The target is a predicted nuclease of the RNase H fold, HicB family, from Paracoccaceae, possibly just one domain of it.

Target sequence: MSVGKEMRCYTAIVHKDEGSALGLTFLDLPGCFAAADGWADVQRAAVEALDLWFEDAEDVEPEALDVIRARPEVQAQIAAGATSVTVPWRRR

Starting nanobody, numbered sequentially along the chain: QVQLVESGGGLVQAGASLRLSCAASGSSVNSKGSIMGWYRQAPGKQRELVAAIMGSGRPLNYADSVKGRFTISRDRAKNMVYLQMNSLKPEDTAVYYCNFRDFGSSRVENSWGQGTQVTVSS

This is the structural model for those sequences.
Amino acid sequence: MSVGKEMRCYTAIVHKDEGSALGLTFLDLPGCFAAADGWADVQRAAVEALDLWFEDAEDVEPEALDVIRARPEVQAQIAAGATSVTVPWRRR
Amino acid sequence: QVQLVESGGGLVQAGASLRLSCAASGSSVNSKGSIMGWYRQAPGKQRELVAAIMGSGRPLNYADSVKGRFTISRDRAKNMVYLQMNSLKPEDTAVYYCNFRDFGSSRVENSWGQGTQVTVSS
Repeated sequence: MSVGKEMRCYTAIVHKDEGSALGLTFLDLPGCFAAADGWADVQRAAVEALDLWFEDAEDVEPEALDVIRARPEVQAQIAAGATSVTVPWRRR
Repeated sequence: QVQLVESGGGLVQAGASLRLSCAASGSSVNSKGSIMGWYRQAPGKQRELVAAIMGSGRPLNYADSVKGRFTISRDRAKNMVYLQMNSLKPEDTAVYYCNFRDFGSSRVENSWGQGTQVTVSS
């Protein structure tokens, strides 16, 4: 464990509609969303969304990636064309 | 800066329907990377997600407690977001807030409306 604020990795599902921005939904944080114009912006947008979420929210430990990937609803979204991403985050 | 005005709240009996509206105005309302949503807060509870929608009109998620009963939609031409609430339950009683977020270049815009009260009597 780090001496200060620990690094955690949250998992988001990324969706892209034709002609649209990328949408991000954080699987462990109901109501935490981000959007990015392209893949180059996904990390920045995700970190900003987590910063906003945790300004007022209680601490929530992320689930391990393999546990998240086993969830039926996650498997269905991946099968429909979504992608999962892992977002390293540290409280500011 | 985006300004949000909610309307459509009220007092209804369980089983009834309501439609909430959120009018958005301001310089970034048409951003493809924006997200609008409805959140609610009951007395003594934290604000919680109800539904969220992308600027493109793609719904992102619904709270489990409202799935199958509530529908979020957007009229991009009018800069309106709607929440159709069917089969209302006393547990849906809360102040409902419209939210706008834009994850643009250098800082996140995060705007909230003043809220509209929904009360569902048994």

Every structure and binding outcome here is a computed prediction, with no experiment behind it.

The first step makes the edit R58H in the nanobody's CDR2, and the binder is now predicted to bind less readily. Arg58 lies against the target's His15 and forms a salt bridge with Asp17. Histidine is shorter and mostly uncharged, so it probably cannot keep that pairing. The variant has no reliable pose, and the starting design stays.

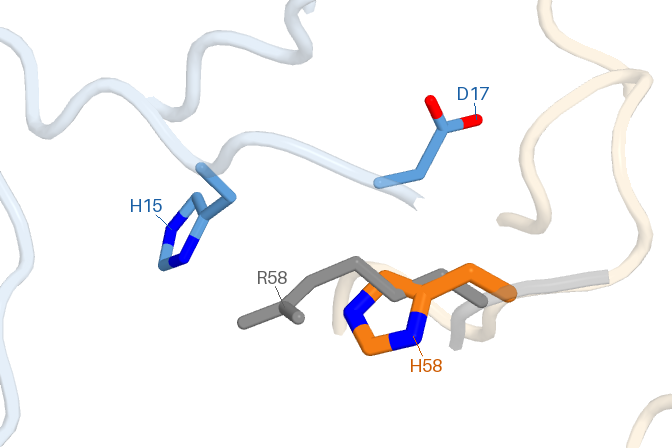
R58H beside the target's His15 and Asp17, with the old side chain in gray, the new one in orange and target residues in blue. In every panel, a dashed line is a polar contact in that particular model; the discussion ignores those that don't recur across predictions.

Next, I35H in CDR1 is compared with the best design so far, and the predicted advantage goes heavily to the existing design. Ile35 rests on Phe33, Ala34 and Ala35, a nonpolar stretch of target strand. A polar ring is likely a poor match for that surface, and the modelled complex becomes uncertain.

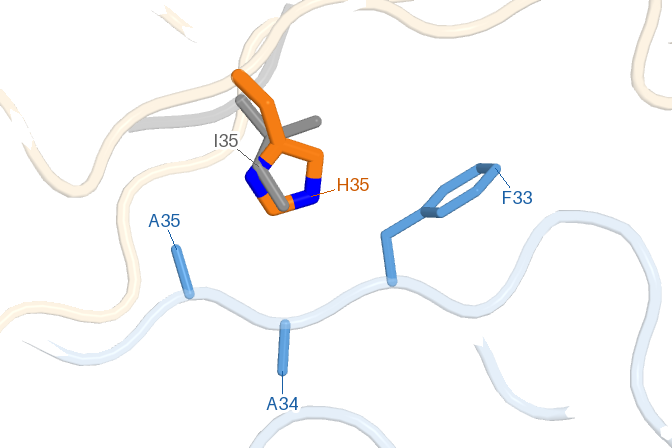
I35H with the target's Phe33, Ala34 and Ala35.

With R101M in CDR3, the modelled complex is far more favorable, and the edit is carried forward. Arg101 only grazes the target's Gly31 and Phe33, and Met101 only grazes Phe33 and Leu52, so direct contacts hardly explain the gain. Removing a charge beside hydrophobic residues may help.

The interface also shifts elsewhere. The binder's Lys32 reaches the target's Asp37, and its Met54 and Ser56 engage Asp17, while Met54 leaves Ala21 and Gly23 and Arg58 leaves His15.

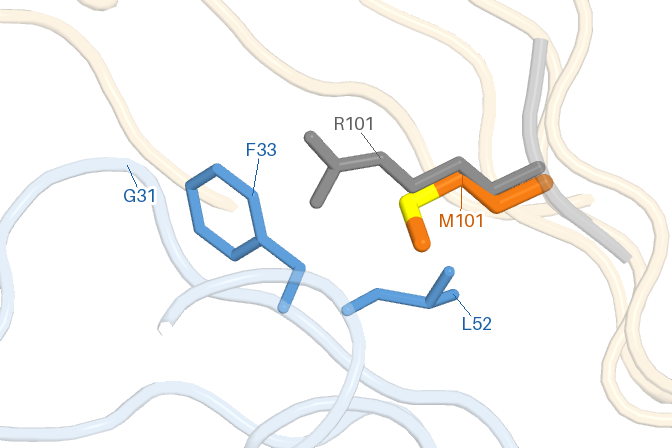
R101M with the target's Gly31, Phe33 and Leu52.

Applied together, I35R and N110L are predicted to be very detrimental, leaving no dependable pose. Ile35 covers the target's Phe33 and Ala35, whereas Asn110 in CDR3 just brushes Leu52. A charge on the nonpolar strand is the likelier culprit, in line with I35H, though the pair does not separate the two edits.

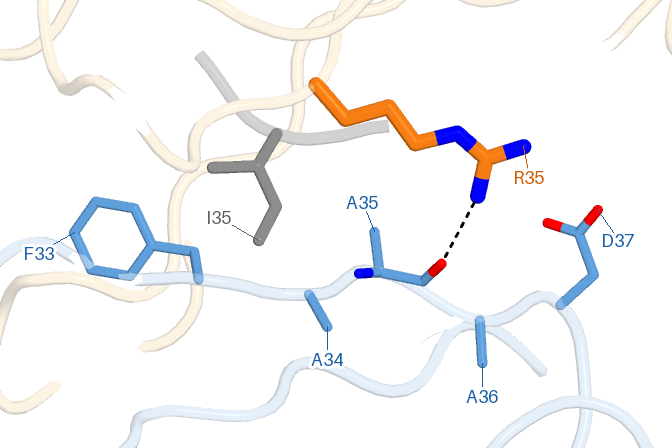
I35R along the target strand from Phe33 to Asp37.

The following step pairs S34G with L60E, and the prediction comes out much worse. Ser34 in CDR1 has little contact with the target's Ala35, but Leu60 in CDR2 nestles against His15, Thr25 and Phe33. Burying a carboxylate there could be costly, and glycine may also loosen CDR1. No pose is clear enough to tell.

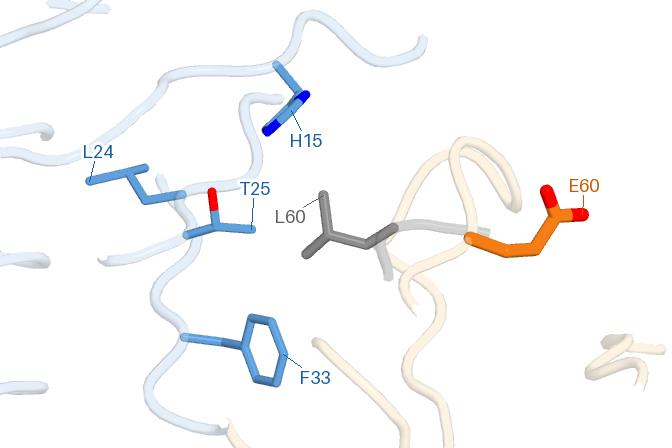
L60E, laid onto the earlier design's pose, with the target's His15, Leu24, Thr25 and Phe33.

Combining K32H, M54S, S56N and S105E weakens predicted binding sharply. Lys32 leans on the target's Asp37, Met54 lies against Asp17, and Ser56 hydrogen-bonds to Asp17 and touches Glu18. Ser105 only skims Arg44. The edits plausibly disturb several contacts with the target's acidic residues at once, but the variant cannot be placed reliably and no single edit can be blamed.

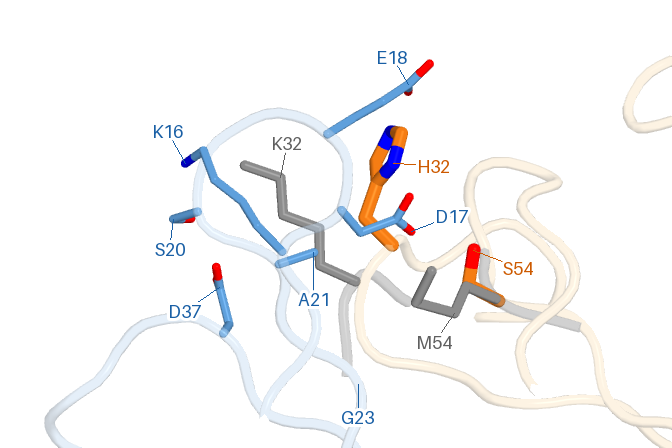
K32H and M54S, laid onto the earlier design's pose, near the target's Asp17, Ala21, Gly23 and Asp37.

Given G33L and S106P, the binder is expected to bind more readily, and both edits are kept. Gly33 in CDR1 hardly reaches the target's Ala35 and Ala36, while leucine spreads across both of them, Ala21 and Asp37. Small alanines probably leave room for a larger hydrophobic partner.

Pro106 adds a faint contact with the target's Glu48 and may stiffen CDR3, so the credit could be shared. The binder's Lys32 and Phe103 lose their packing against Asp37 and Glu48, respectively.

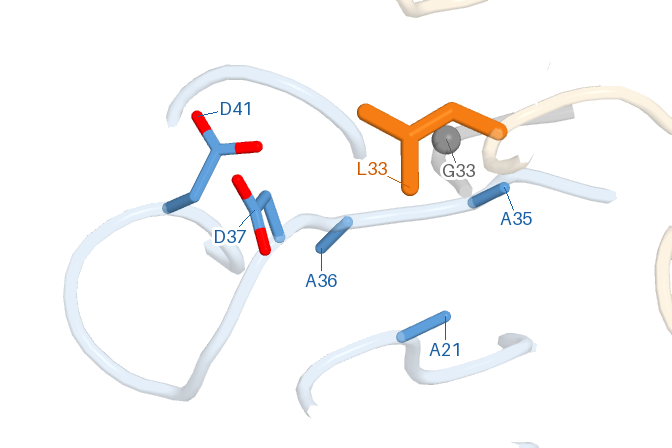
G33L with the target's Ala21, Ala35, Ala36, Asp37 and Asp41.

When L33G and M101R are set against the best design so far, the prediction strongly favors leaving both positions alone. Gly33 offers a backbone hydrogen bond to the target's Asp37 in place of leucine's broad contact. Met101, by now settled against the target's Leu52, gives way to an arginine that merely skims Gly31. Losing hydrophobic contact at both sites probably explains the drop.

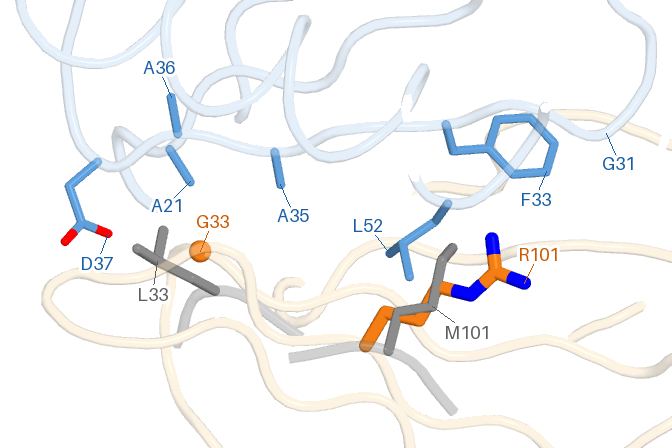
L33G and M101R with target residues including Ala21, Gly31, Ala35, Asp37 and Leu52.

In the modelled complex, the G55S variant binds about as favorably as the best design so far. Gly55 in CDR2 has no lasting contact, and serine only brushes the target's Asp17. The binder's Val108 picks up contacts with the target's Glu48 and Leu52 without a clear benefit, and the edit is not kept.

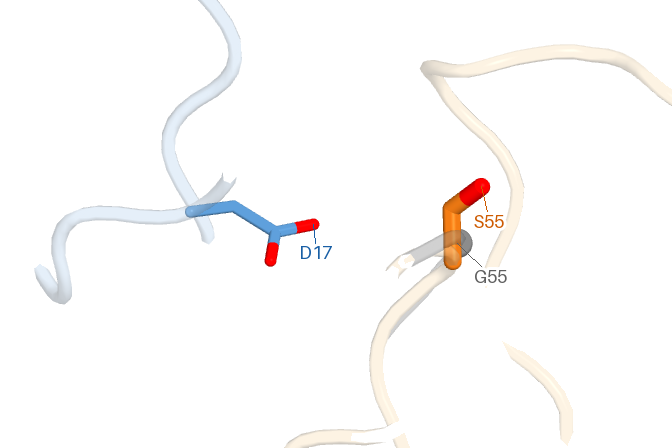
G55S beside the target's Asp17.

The set K32Y, L33S, I35T and M101W is predicted to do serious harm, and it yields no trustworthy pose. In the best design so far, Lys32 forms a salt bridge with the target's Asp37 and a hydrogen bond with Ser20, and tyrosine removes its charge. Leu33 and Ile35 become smaller and more polar over the alanine-rich strand, while tryptophan may crowd the target's Leu52. Any of these could contribute.

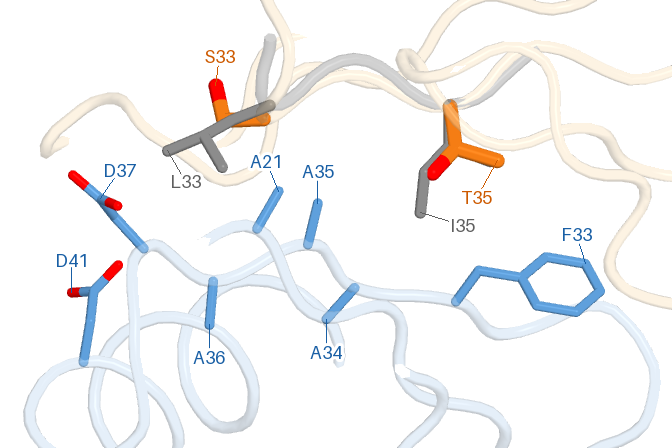
L33S and I35T, laid onto the earlier design's pose, with the target's Ala21 and the strand from Phe33 to Asp37.

For L33T with M101R, the computed result is worse. Thr33 keeps the target's Ala35, Ala36 and Asp37 but misses Ala21, and Arg101 still lies against Leu52. The binder's Ser56 trades its hydrogen bond with Asp17 for one with Ser20. This variant differs from the L33G and M101R one only at position 33, and its milder loss suggests that threonine does part of leucine's job.

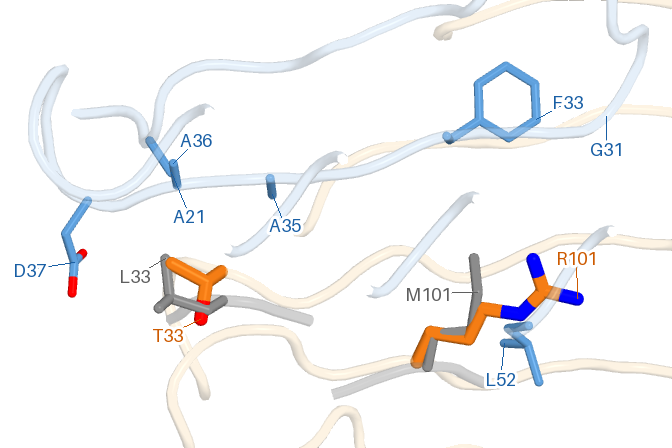
L33T and M101R with target residues including Ala21, Ala35, Ala36, Asp37 and Leu52.

Together, A52R, G55S, N61L and F103W greatly weaken predicted binding, and the pose becomes uncertain. The binder's Ala52 and Asn61 both touch the target's Phe33. Phe103 in CDR3 fits between Ala34 and Ala35 on the target's strand and Ala45 and Ala49 on its helix. Arginine or tryptophan could overfill these spaces. G55S was neutral alone, so suspicion falls on the other three edits.

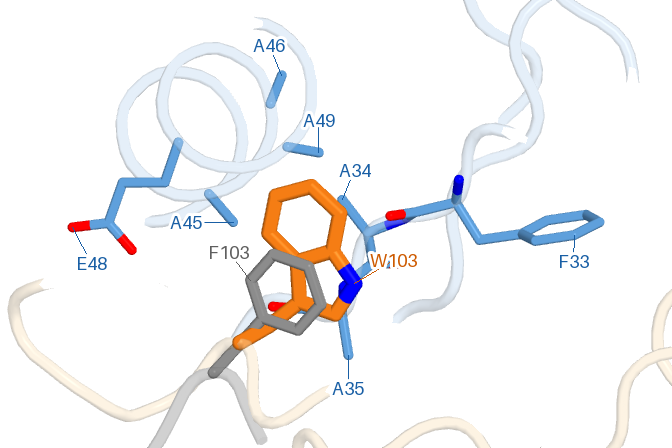
F103W, laid onto the earlier design's pose, among target residues including Ala34, Ala35, Ala45 and Ala49.

With L33H alone, the binder is predicted to bind far less readily. Histidine touches and hydrogen-bonds to the target's Asp37 but gives up leucine's contacts with Ala21, Ala35 and Ala36. This edit isolates position 33, and it suggests that covering the alanines is worth much more than the new hydrogen bond.

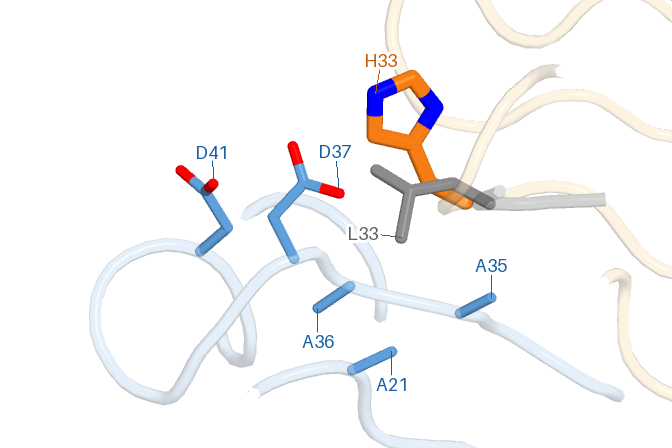
L33H with the target's Ala21, Ala35, Ala36, Asp37 and Asp41.

Between the best design so far and a variant carrying L33G, G55S, R58K and P106S, the existing design has a wide predicted lead. Gly33 scarcely reaches the target's Ala21 and Ala35, and the binder's Ile35 slips off Ala34 and Ala35. Lys58 lies against Asp17 but lacks arginine's hydrogen bond to the Lys16 backbone, and Ser106 has no lasting contact.

Ser55 does gain hydrogen bonds to the target's Gly19 and Ser20. Once again, new polar contacts seem unable to make up for lost hydrophobic packing.

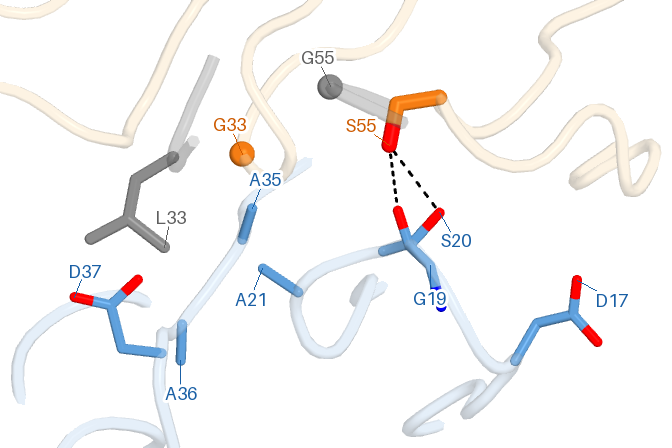
L33G and G55S with target residues including Gly19, Ser20, Ala21 and Ala35.

A variant with G55H, S56F, P59V and R107G binds more favorably in the model, and all four edits are carried forward. Phe56 lies against the target's Asp17 and Glu18 and hydrogen-bonds to Asp17 through its backbone. His55 just grazes Asp17, Gly107 just grazes Glu48, and Val59 makes no lasting contact.

Nearby, the binder's Met54 gains the target's Ala21 and Leu22, and Arg58 regains His15, although Arg76 loses a salt bridge with Glu18 and Phe103 a backbone hydrogen bond with Arg44. A closer overall fit of CDR2 is a plausible explanation, but no edit can be credited alone.

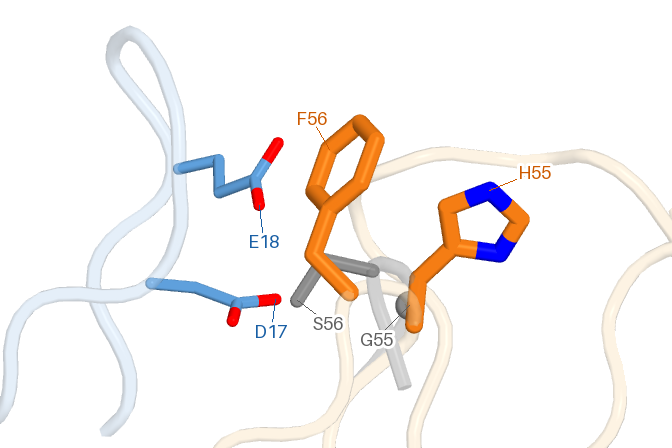
S56F and G55H beside the target's Asp17 and Glu18.

M54N is predicted to be detrimental to binding, and it is not kept. Met54 stretches across the target's Asp17, Ala21, Leu22 and Gly23, while asparagine offers only a hydrogen bond to Asp17. The binder's Arg58 gains a salt bridge with Asp17, but Leu33 loses Ala21 and Ile35 loses Ala35. Methionine's long nonpolar chain appears to help seat CDR1 as well.

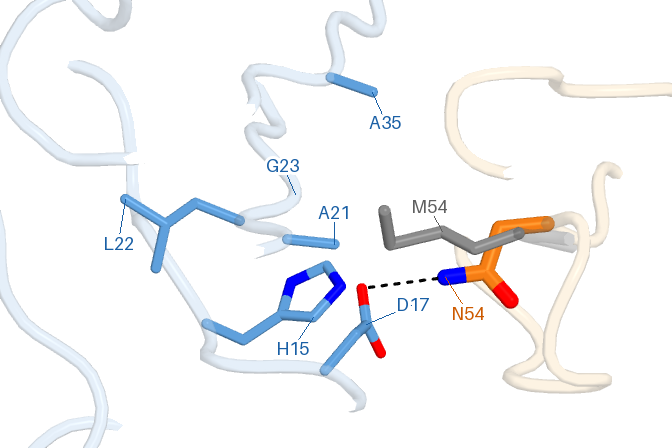
M54N with target residues including Asp17, Ala21, Leu22 and Gly23.

With K32R, predicted binding comes out about the same, so lysine stays. Arginine preserves the salt bridge with the target's Asp37 and drops the hydrogen bond to Ser20, which suggests that the charge matters more than that bond.

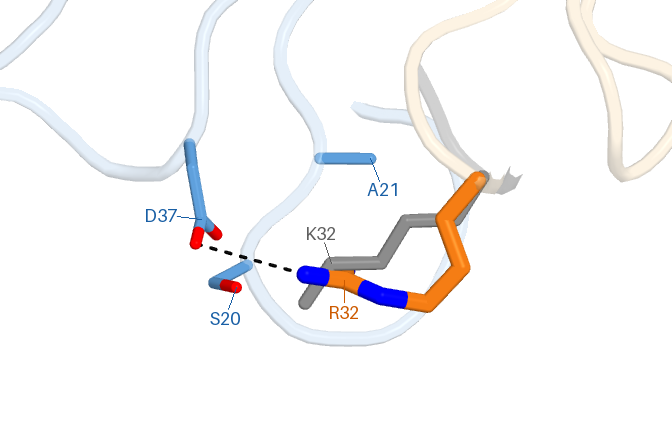
K32R with the target's Ser20, Ala21 and Asp37.

The best design overall carries G33L, G55H, S56F, P59V, R101M, S106P and R107G. It is predicted to bind far better than the starting nanobody, and its modelled interface is well defined.

Its sequence: QVQLVESGGGLVQAGASLRLSCAASGSSVNSKLSIMGWYRQAPGKQRELVAAIMHFGRVLNYADSVKGRFTISRDRAKNMVYLQMNSLKPEDTAVYYCNFMDFGSPGVENSWGQGTQVTVSS

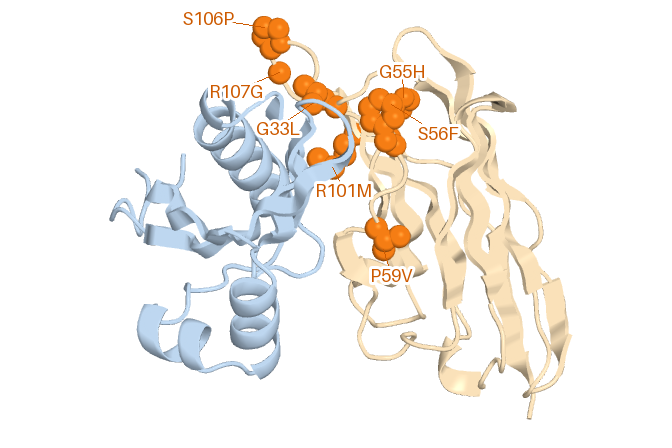
The whole final complex, with the target in pale blue, the binder in pale orange and side chains that differ from the start as orange spheres.

The predictions favor a binder that covers the target's strand from Phe33 to Ala36, and neighboring Ala21, with nonpolar side chains. Leucine at binder position 33, isoleucine at 35 and methionine at 54 have the clearest support, since a single polar replacement hurts at each. Methionine is also strongly preferred to arginine at 101, beside the target's Leu52. The binder's Leu49, Ala52, Leu60 and Asn61 surround the target's Phe33, and its Phe103 fits between strand and helix, though none was tested alone.

Around this core, the predictions favor arginine at binder position 58 near the target's Asp17, and accept lysine or arginine at 32 opposite Asp37. Phenylalanine at 56 suits Asp17 and Glu18 as part of a group of edits. The things to avoid are charged or polar groups on the nonpolar patch, shrinking the side chains that cover it, and probably extra bulk where the fit is already close. Above all, the predictions discourage trading broad hydrophobic contact for a lone hydrogen bond.